# A nanobody against an Azospirillum carrier domain-containing protein

The target is a carrier domain-containing protein from unclassified Azospirillum.

Target sequence, possibly one domain of the protein: MIVTQLVATVLKVEPSSVTSETSMKTTPEWDSLRHMELILAIEDRFGLILDGDEIACMTTVGSIHDVLRLKGVMQ

Starting nanobody binder, numbered sequentially along the chain: QVQLQESGGGLVQAGGSLRLSCAASGTISDMRFLGWYRQAPGKERELVAGILNRVIIAYADSVKSRFTISRDNAKNTVYLQMNSLKPEDTAVYYCAARERGIRGGMYWGQGTQVTVSS

Co-folded model of the target and the binder:
Amino acid sequence: MIVTQLVATVLKVEPSSVTSETSMKTTPEWDSLRHMELILAIEDRFGLILDGDEIACMTTVGSIHDVLRLKGVMQ
Amino acid sequence: QVQLQESGGGLVQAGGSLRLSCAASGTISDMRFLGWYRQAPGKERELVAGILNRVIIAYADSVKSRFTISRDNAKNTVYLQMNSLKPEDTAVYYCAARERGIRGGMYWGQGTQVTVSS
């Protein structure tokens, strides 16, 4: 899953440890700086411009999928 | 295309302060992302402070409360105020910017050396 790979790469964690419930709140590696890096990586990979409301919602792998799905770049 | 040039680096004693400047050849008020990265010898380049979408500001935990990123849109300049410097902050500091829109990659400056002596 491409989102799982992006998250694992930016956070520098094992891909197998990343699930849809992986969240910014419960993952120490996922701080605000890494969140900013993750947003940039997602924008680059999917060719997107995310707004502040979308960024604020993208605090779990599941919610990242939801935003990407709503923007039409993911099933 | 935008050219970025850093200045303000140098040698400073621990506990001291430096202010880095990054002059841009174009308008920075429209930039998607403005940031400062650093690279210490033998380490990967790391983001230390960034401004996303003009208003979202984040800092690395190691510099939080000591460093402040800011910008002056009239002068097309980004700043990094560095206070309470530690030897661990020794690195080459790079300014980076990404334009608004769907273009890959970032513009990078050439870097400025910051050396903090004990």
């Amino acid at each position: 899953m491409i989102v799982t790979q992006l998250v694992a790469t930016v956070l520098k964690v094992e891909p197998s440890s990343v699930t849809s419930e992986t969240s910014m709140k419960t993952t120490p590696e996922w701080d605000s700086l890494r969140h900013m890096e993750l947003i940039l990586a997602i924008e680059d990979r999917f060719g997107l411009i995310l707004d502040g409301d979308e960024i604020a919602c993208m605090t779990t792998v599941g919610s990242i999928h939801d935003v990407l799905r709503l923007k039409g770049v993911m099933q | 295309q935008v050219q970025l040039q850093e200045s303000g680096g140098g040698l400073v004693q621990a506990g001291g302060s430096l202010r880095l400047s990054c002059a841009a050849s174009g308008t920075i008020s429209d930039m998607r992302f403005l940031g400062w990265y650093r690279q210490a010898p033998g380490k990967e380049r790391e983001l230390v402070a960034g401004i996303l979408n003009r208003v979202i500001i984040a800092y690395a935990d190691s510099v939080k409360s000591r460093f402040t990123i800011s910008r002056d849109n009239a002068k097309n300049t980004v700043y990094l105020q560095m206070n309470s410097l530690k030897p661990e902050d020794t690195a080459v500091y790079y300014c980076a910017a990404r334009e608004r829109g769907i273009r890959g990659g970032m513009y990078w400056g050439q870097g400025t050396q910051v050396t903090v002596s004990s």

Every structure and binding effect described here is a computed prediction, not a measurement.

Mutant 1. In the starting binder, CDR2 residue Ile56 rests against target Ile55, while Arg100 in CDR3 has no stable contact. Is p.Ile56Phe + p.Arg100Asn predicted to bind worse? Result: No, better, and both changes are kept. Phe56 lies against target Gly52, and Asn100 grazes target Ile49. A flat ring may suit the surface beside a glycine, though either change could explain the gain.

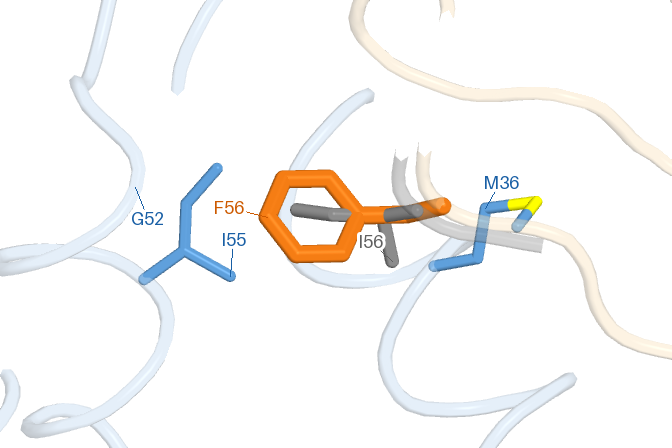
Binder change p.Ile56Phe near target Met36, Gly52 and Ile55, with the old side chain gray, the new one orange and target residues blue. These views use one predicted model apiece and draw its polar contacts as dashes; the text follows the consensus of the predictions, so the two can differ.

Mutant 2. Binder Gly50 in CDR2 only brushes target Met36. Can p.Gly50Trp be regarded as beneficial for predicted binding, compared with the best design so far? Result: No, it is highly detrimental. No reliable bound arrangement emerges, perhaps because there is no room for so large a ring.

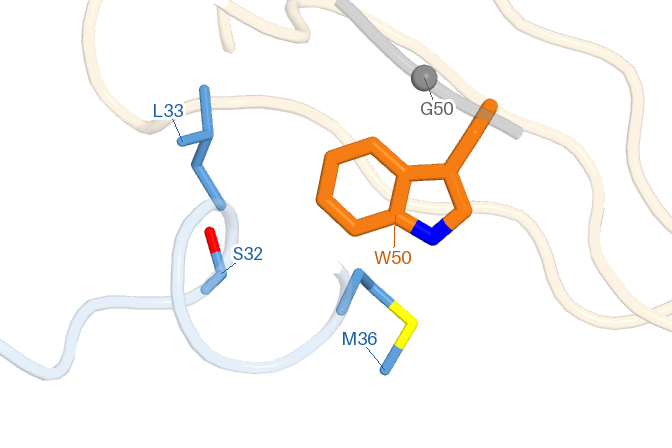
Binder change p.Gly50Trp near target Ser32, Leu33 and Met36.

Mutant 3. Binder Arg32 in CDR1 forms a salt bridge with target Glu43 and a hydrogen bond to the target's Leu50 backbone. Would you expect p.Arg32Leu to make a weaker binder? Result: Yes, it is predicted to be weaker. Leu32 just grazes Glu43. With neither a charge nor a side-chain hydrogen-bond donor, it loses both polar links, which probably explains the drop.

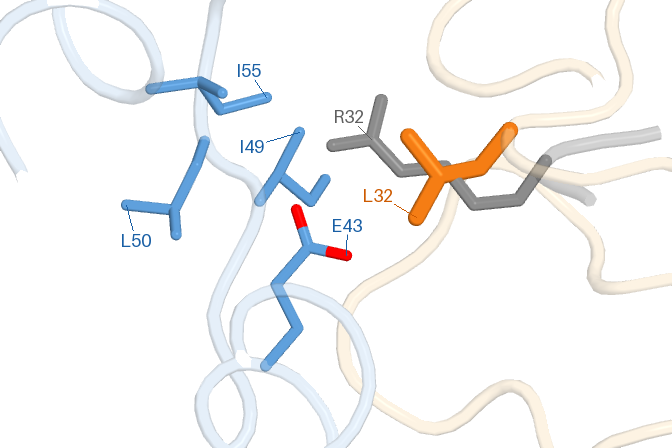
Binder change p.Arg32Leu near target Glu43, Ile49, Leu50 and Ile55.

Mutant 4. Binder Leu52 in CDR2 nestles against target Met36, Ile39 and Leu40. Arg98 in CDR3 also touches that leucine and hydrogen-bonds to its backbone. Does p.Leu52Met + p.Arg98Gly compromise modelled binding? Result: Yes, it does. Met52 retains Met36 and Leu40 but misses Ile39, and Gly98 makes no lasting contact. Either loss could loosen the hold on this hydrophobic stretch of helix.

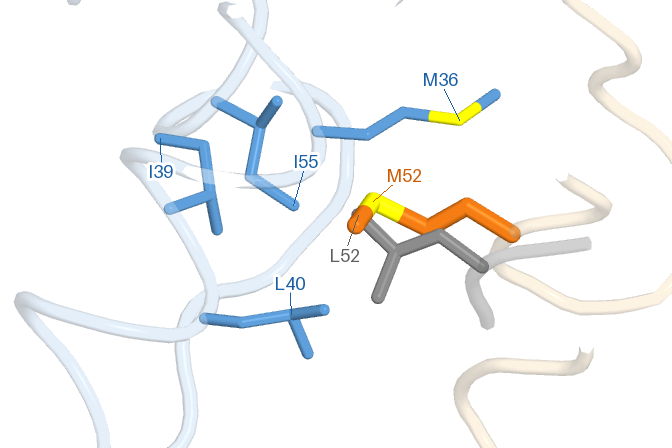
Binder change p.Leu52Met near target Met36, Ile39, Leu40 and Ile55.

Mutant 5. Binder Gly101 in CDR3 lightly touches target Ile49. Is p.Gly101Val predicted to bind worse than the best design so far? Result: No, far better, and the change is carried forward. Val101 itself still only skims Ile49, but binder Arg103 now leans on target Asp44 and hydrogen-bonds to the backbones of target Asp44 and Arg45. Valine is less flexible than glycine and may hold the loop in a favorable shape.

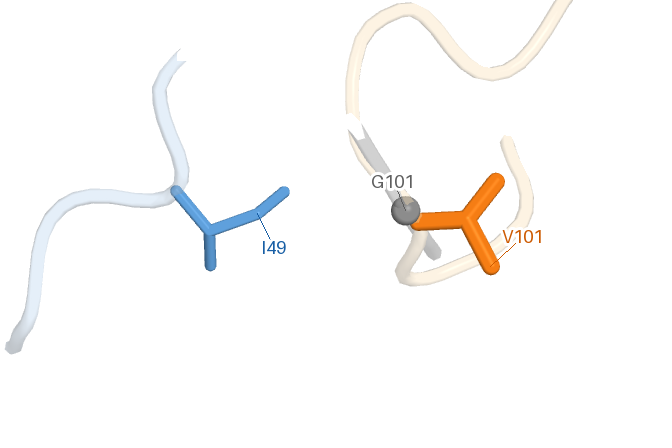
Binder change p.Gly101Val near target Ile49.

Mutant 6. Binder Arg32 now lies against target Ile49 as well as bonding to Glu43 and Leu50. Ile57 in CDR2 brushes target Met36. Can p.Arg32Glu + p.Ile57Leu be considered beneficial in the model? Result: No, it is detrimental. Glu32 puts a negative charge beside target Glu43, while Leu57 keeps the same faint contact. Repulsion in place of a salt bridge is the likelier cause, although the changes are not separated.

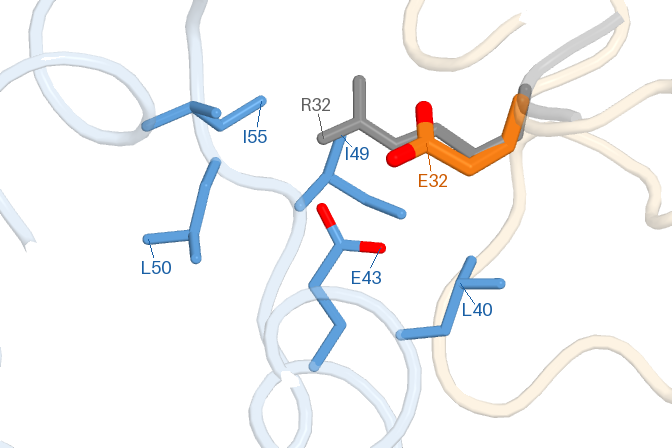
Binder change p.Arg32Glu near target Leu40, Glu43, Ile49, Leu50 and Ile55.

Mutant 7. Binder Arg32 contacts target Glu43, Ile49 and Leu50, and binder Asn100 grazes that same isoleucine. Might p.Arg32Lys + p.Asn100Leu weaken predicted binding? Result: Not weaker, just about equivalent, so the pair is not adopted. Lys32 preserves the salt bridge and the backbone hydrogen bond, and Leu100 settles against Ile49. Another long, positive side chain seems able to stand in for arginine, at least alongside Leu100.

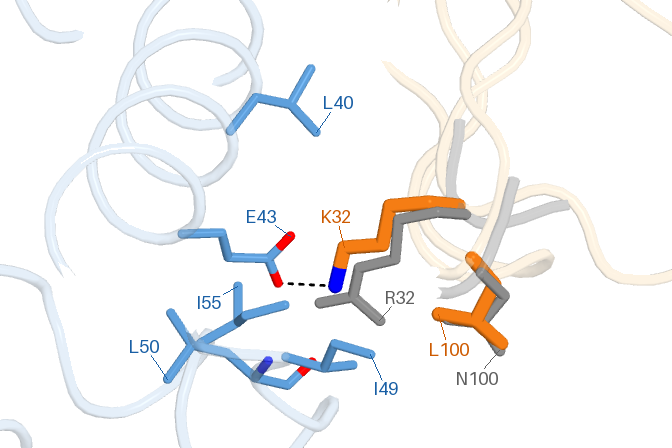
Binder changes p.Arg32Lys + p.Asn100Leu near target Leu40, Glu43, Ile49, Leu50 and Ile55.

Mutant 8. Binder Phe33 in CDR1 covers target Met36 and Leu40. Binder Arg103 hydrogen-bonds to the target backbone at Asp44 and Arg45, and touches Asp44 and Gly47. Does p.Phe33Tyr + p.Arg103Lys compromise computed binding? Result: Yes, it compromises it. Tyr33 keeps both partners, but Lys103 retains only Gly47, and binder Leu52 slips off target Leu40. The added hydroxyl may disturb the hydrophobic packing, but the pair leaves the cause unresolved.

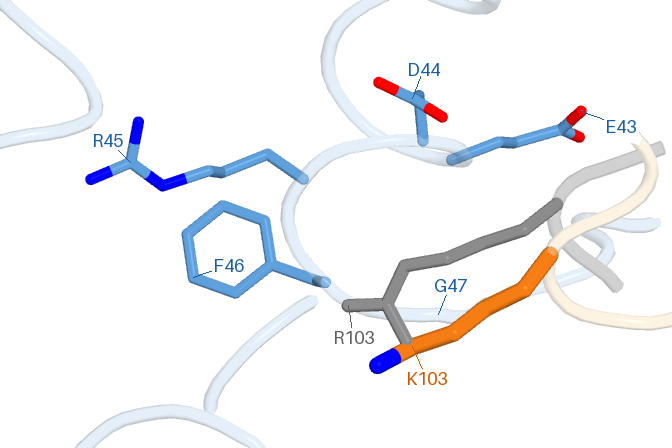
Binder change p.Arg103Lys near target Glu43, Asp44, Arg45, Phe46 and Gly47.

Mutant 9. Binder Ile102 in CDR3 sits against target Gly47. Is p.Ile102Pro expected to bind worse? Result: No, about equally, and it is not kept. Pro102 touches target Gly47 and Ile49, while binder Arg103 stops packing against target Asp44. The compact ring appears to fit here, with the gain and loss perhaps cancelling.

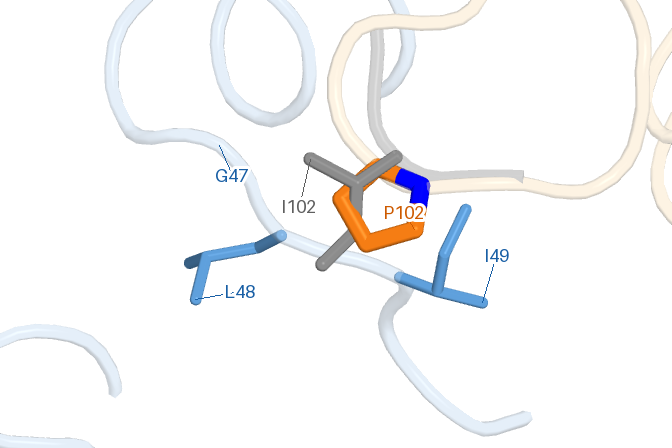
Binder change p.Ile102Pro near target Gly47, Leu48 and Ile49.

Mutant 10. Binder Phe33 and Leu52 share target Met36 and Leu40, with Leu52 also reaching Ile39. Can p.Phe33Ile + p.Leu52Phe be regarded as beneficial for predicted engagement? Result: No, it is strongly detrimental. Both new residues keep the old partners, and Phe52 adds target Ile55. Binder Phe56 shifts from target Gly52 to His35 and Met36, and binder Arg103 leaves target Gly47. These contacts do not readily explain so large a drop, so side-chain shape may matter.

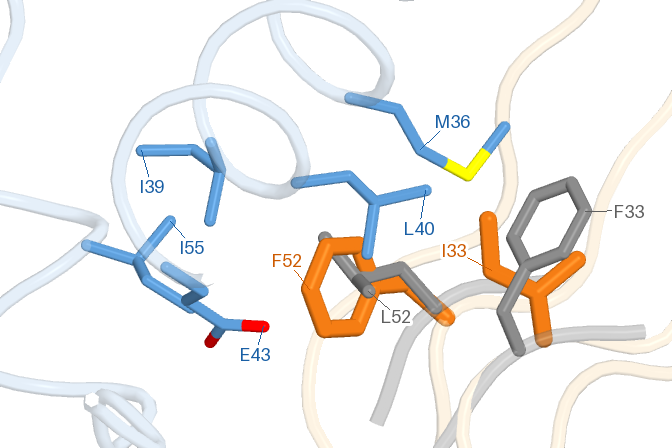
Binder changes p.Phe33Ile + p.Leu52Phe near target Met36, Ile39, Leu40, Glu43 and Ile55.

Mutant 11. In the best design so far, binder Arg32 still links target Glu43, Ile49 and Leu50. Would p.Arg32Ser make a weaker binder in the model? Result: Yes, a much weaker one. Ser32 holds no steady contact, and binder Arg103 loses part of its grip on target Asp44 and Arg45. Binder Asn53 picks up a hydrogen bond to the target's Leu50 backbone, apparently without making up the loss. Serine is polar, but probably too short, and it lacks the charge.

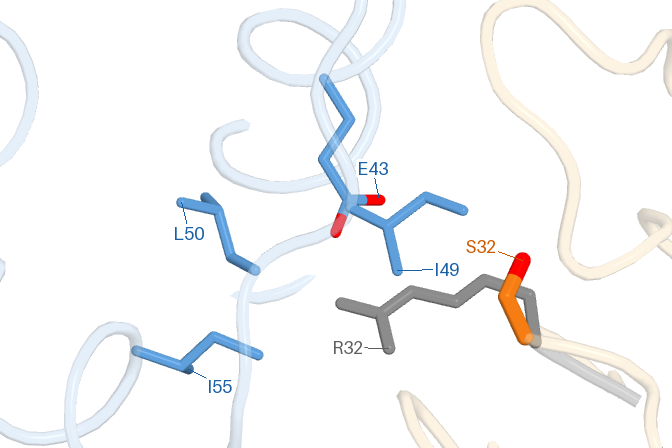
Binder change p.Arg32Ser near target Glu43, Ile49, Leu50 and Ile55.

Mutant 12. Binder Arg103 bonds to the target backbone at Asp44 and Arg45 and lies against Asp44 and Gly47. Does p.Arg103Asn compromise predicted binding? Result: No, it roughly matches the best design so far, which stays unchanged. Asn103 merely skims target Glu43, Asp44 and Gly47, but binder Arg98 gains a salt bridge to Asp44 and binder Ile102 reaches target Ile49. These may compensate, and Arg103's hydrogen bonds do not appear essential.

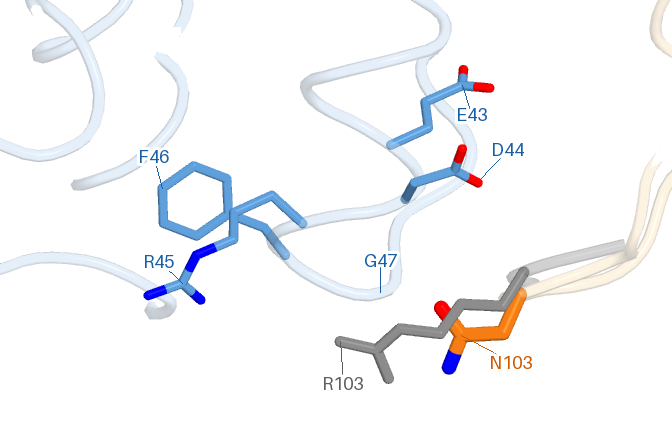
Binder change p.Arg103Asn near target Glu43, Asp44, Arg45, Phe46 and Gly47.

Mutant 13. Binder Ile57 brushes target Met36, and binder Ile102 rests on target Gly47. Is p.Ile57Val + p.Ile102Tyr predicted to bind worse? Result: Yes, worse. Val57 keeps the faint contact, while Tyr102 spreads across target Asp44, Gly47 and Ile49. Binder Arg103 loses Asp44, and binder Phe56 loses target Gly52. The bulky ring may crowd its neighbor, though the change at 57 could also contribute.

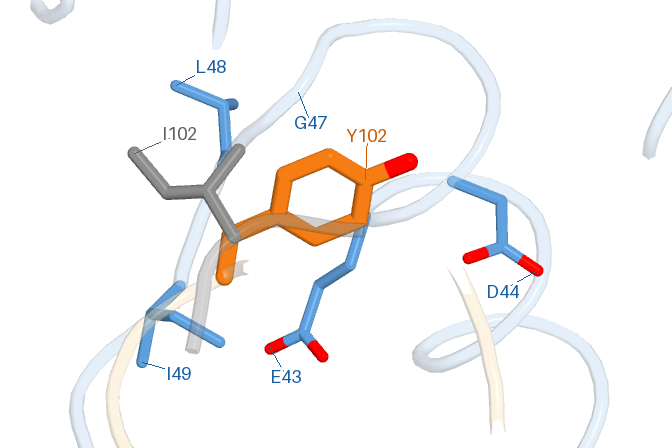
Binder change p.Ile102Tyr near target Glu43, Asp44, Gly47, Leu48 and Ile49.

Mutant 14. Binder Val55 in CDR2 has no stable contact, and binder Arg98 leans on target Leu40. Can p.Val55Asp + p.Arg98Lys be regarded as beneficial for modelled binding? Result: Yes, it is beneficial, and both changes are kept. Lys98 retains Leu40 and forms a salt bridge with target Asp44, while Asp55 makes no steady contact. Binder Phe56 moves from target Gly52 onto Ser32, His35 and Met36. The new charge pair is a plausible reason, but neither change is tested alone.

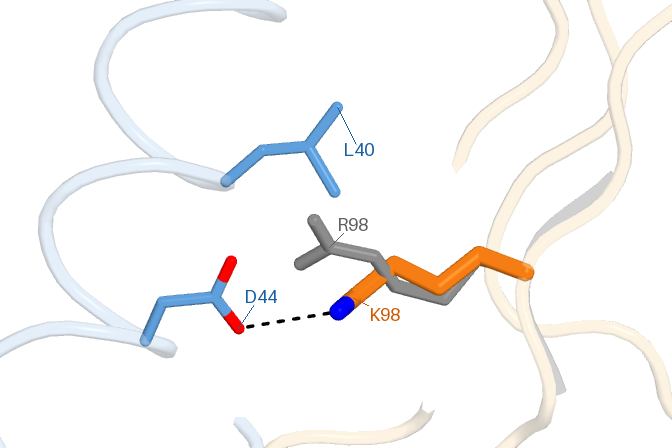
Binder change p.Arg98Lys near target Leu40 and Asp44.

Mutant 15. Binder Ala58 in CDR2 fits against target Ser32 and Leu33, and binder Ile102 against target Gly47. Might p.Ala58Val + p.Ile102Leu make a weaker binder than the best design so far? Result: Yes, it is predicted to be far weaker. Val58 adds target Met36, and Leu102 moves to target Leu48 and Ile49. Meanwhile binder Leu52 loses target Ile39 and Leu40, and binder Phe56 loses target Ser32. Either change might push the binder out of its close fit on the helix.

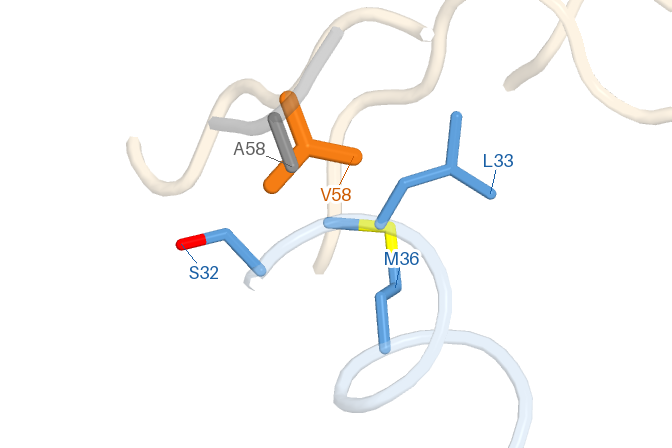
Binder change p.Ala58Val near target Ser32, Leu33 and Met36.

Mutant 16. With Lys98 now in the binder, Arg32 keeps its contacts with target Glu43, Ile49 and Leu50. Does p.Arg32Leu compromise predicted binding in this setting? Result: Yes, severely. Leu32 only grazes Glu43 and Ile49, and binder Lys98 comes off target Leu40. The gains made elsewhere apparently cannot replace the polar anchor at position 32.

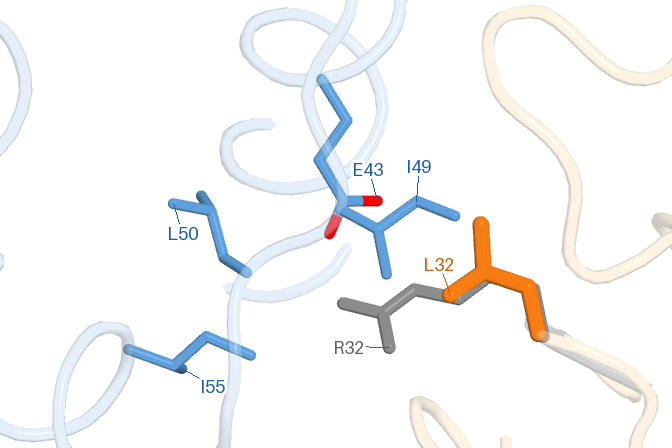
Binder change p.Arg32Leu near target Glu43, Ile49, Leu50 and Ile55.

The best design overall is mutant 14, which carries p.Val55Asp + p.Ile56Phe + p.Arg98Lys + p.Arg100Asn + p.Gly101Val. It has a confidently modelled interface and is predicted to bind far better than the starting nanobody.

Final binder sequence: QVQLQESGGGLVQAGGSLRLSCAASGTISDMRFLGWYRQAPGKERELVAGILNRDFIAYADSVKSRFTISRDNAKNTVYLQMNSLKPEDTAVYYCAAKENVIRGGMYWGQGTQVTVSS

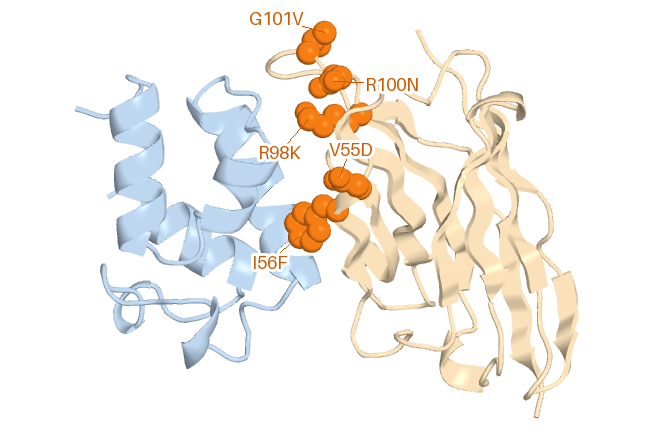
The final complex, with the target pale blue, the binder pale orange and side chains that differ from the start shown as orange spheres.

The predictions favor a long, positive side chain at binder position 32, able to reach target Glu43 and the Leu50 backbone. They also favor closely fitted hydrophobic residues along the target helix: binder Phe33 and Leu52 over the Met36 and Leu40 patch, Phe56 by His35 and Met36, and small Ala58 by Ser32 and Leu33. Binder framework residue Leu47 adds contact with target Leu33 and Glu37. In CDR3, valine is preferred to glycine at 101, and the best design pairs Lys98 with target Asp44. Proline at 102 and asparagine at 103 are each tolerated.

The predictions argue against leucine, serine or a negative charge at binder position 32, and against tryptophan at 50. Replacing binder Phe33, Leu52 or Ala58, or putting tyrosine or leucine at 102, also looks risky, although those changes appear only in pairs. On this target, extra contact seems to be of little use when it displaces a neighbor that already fits.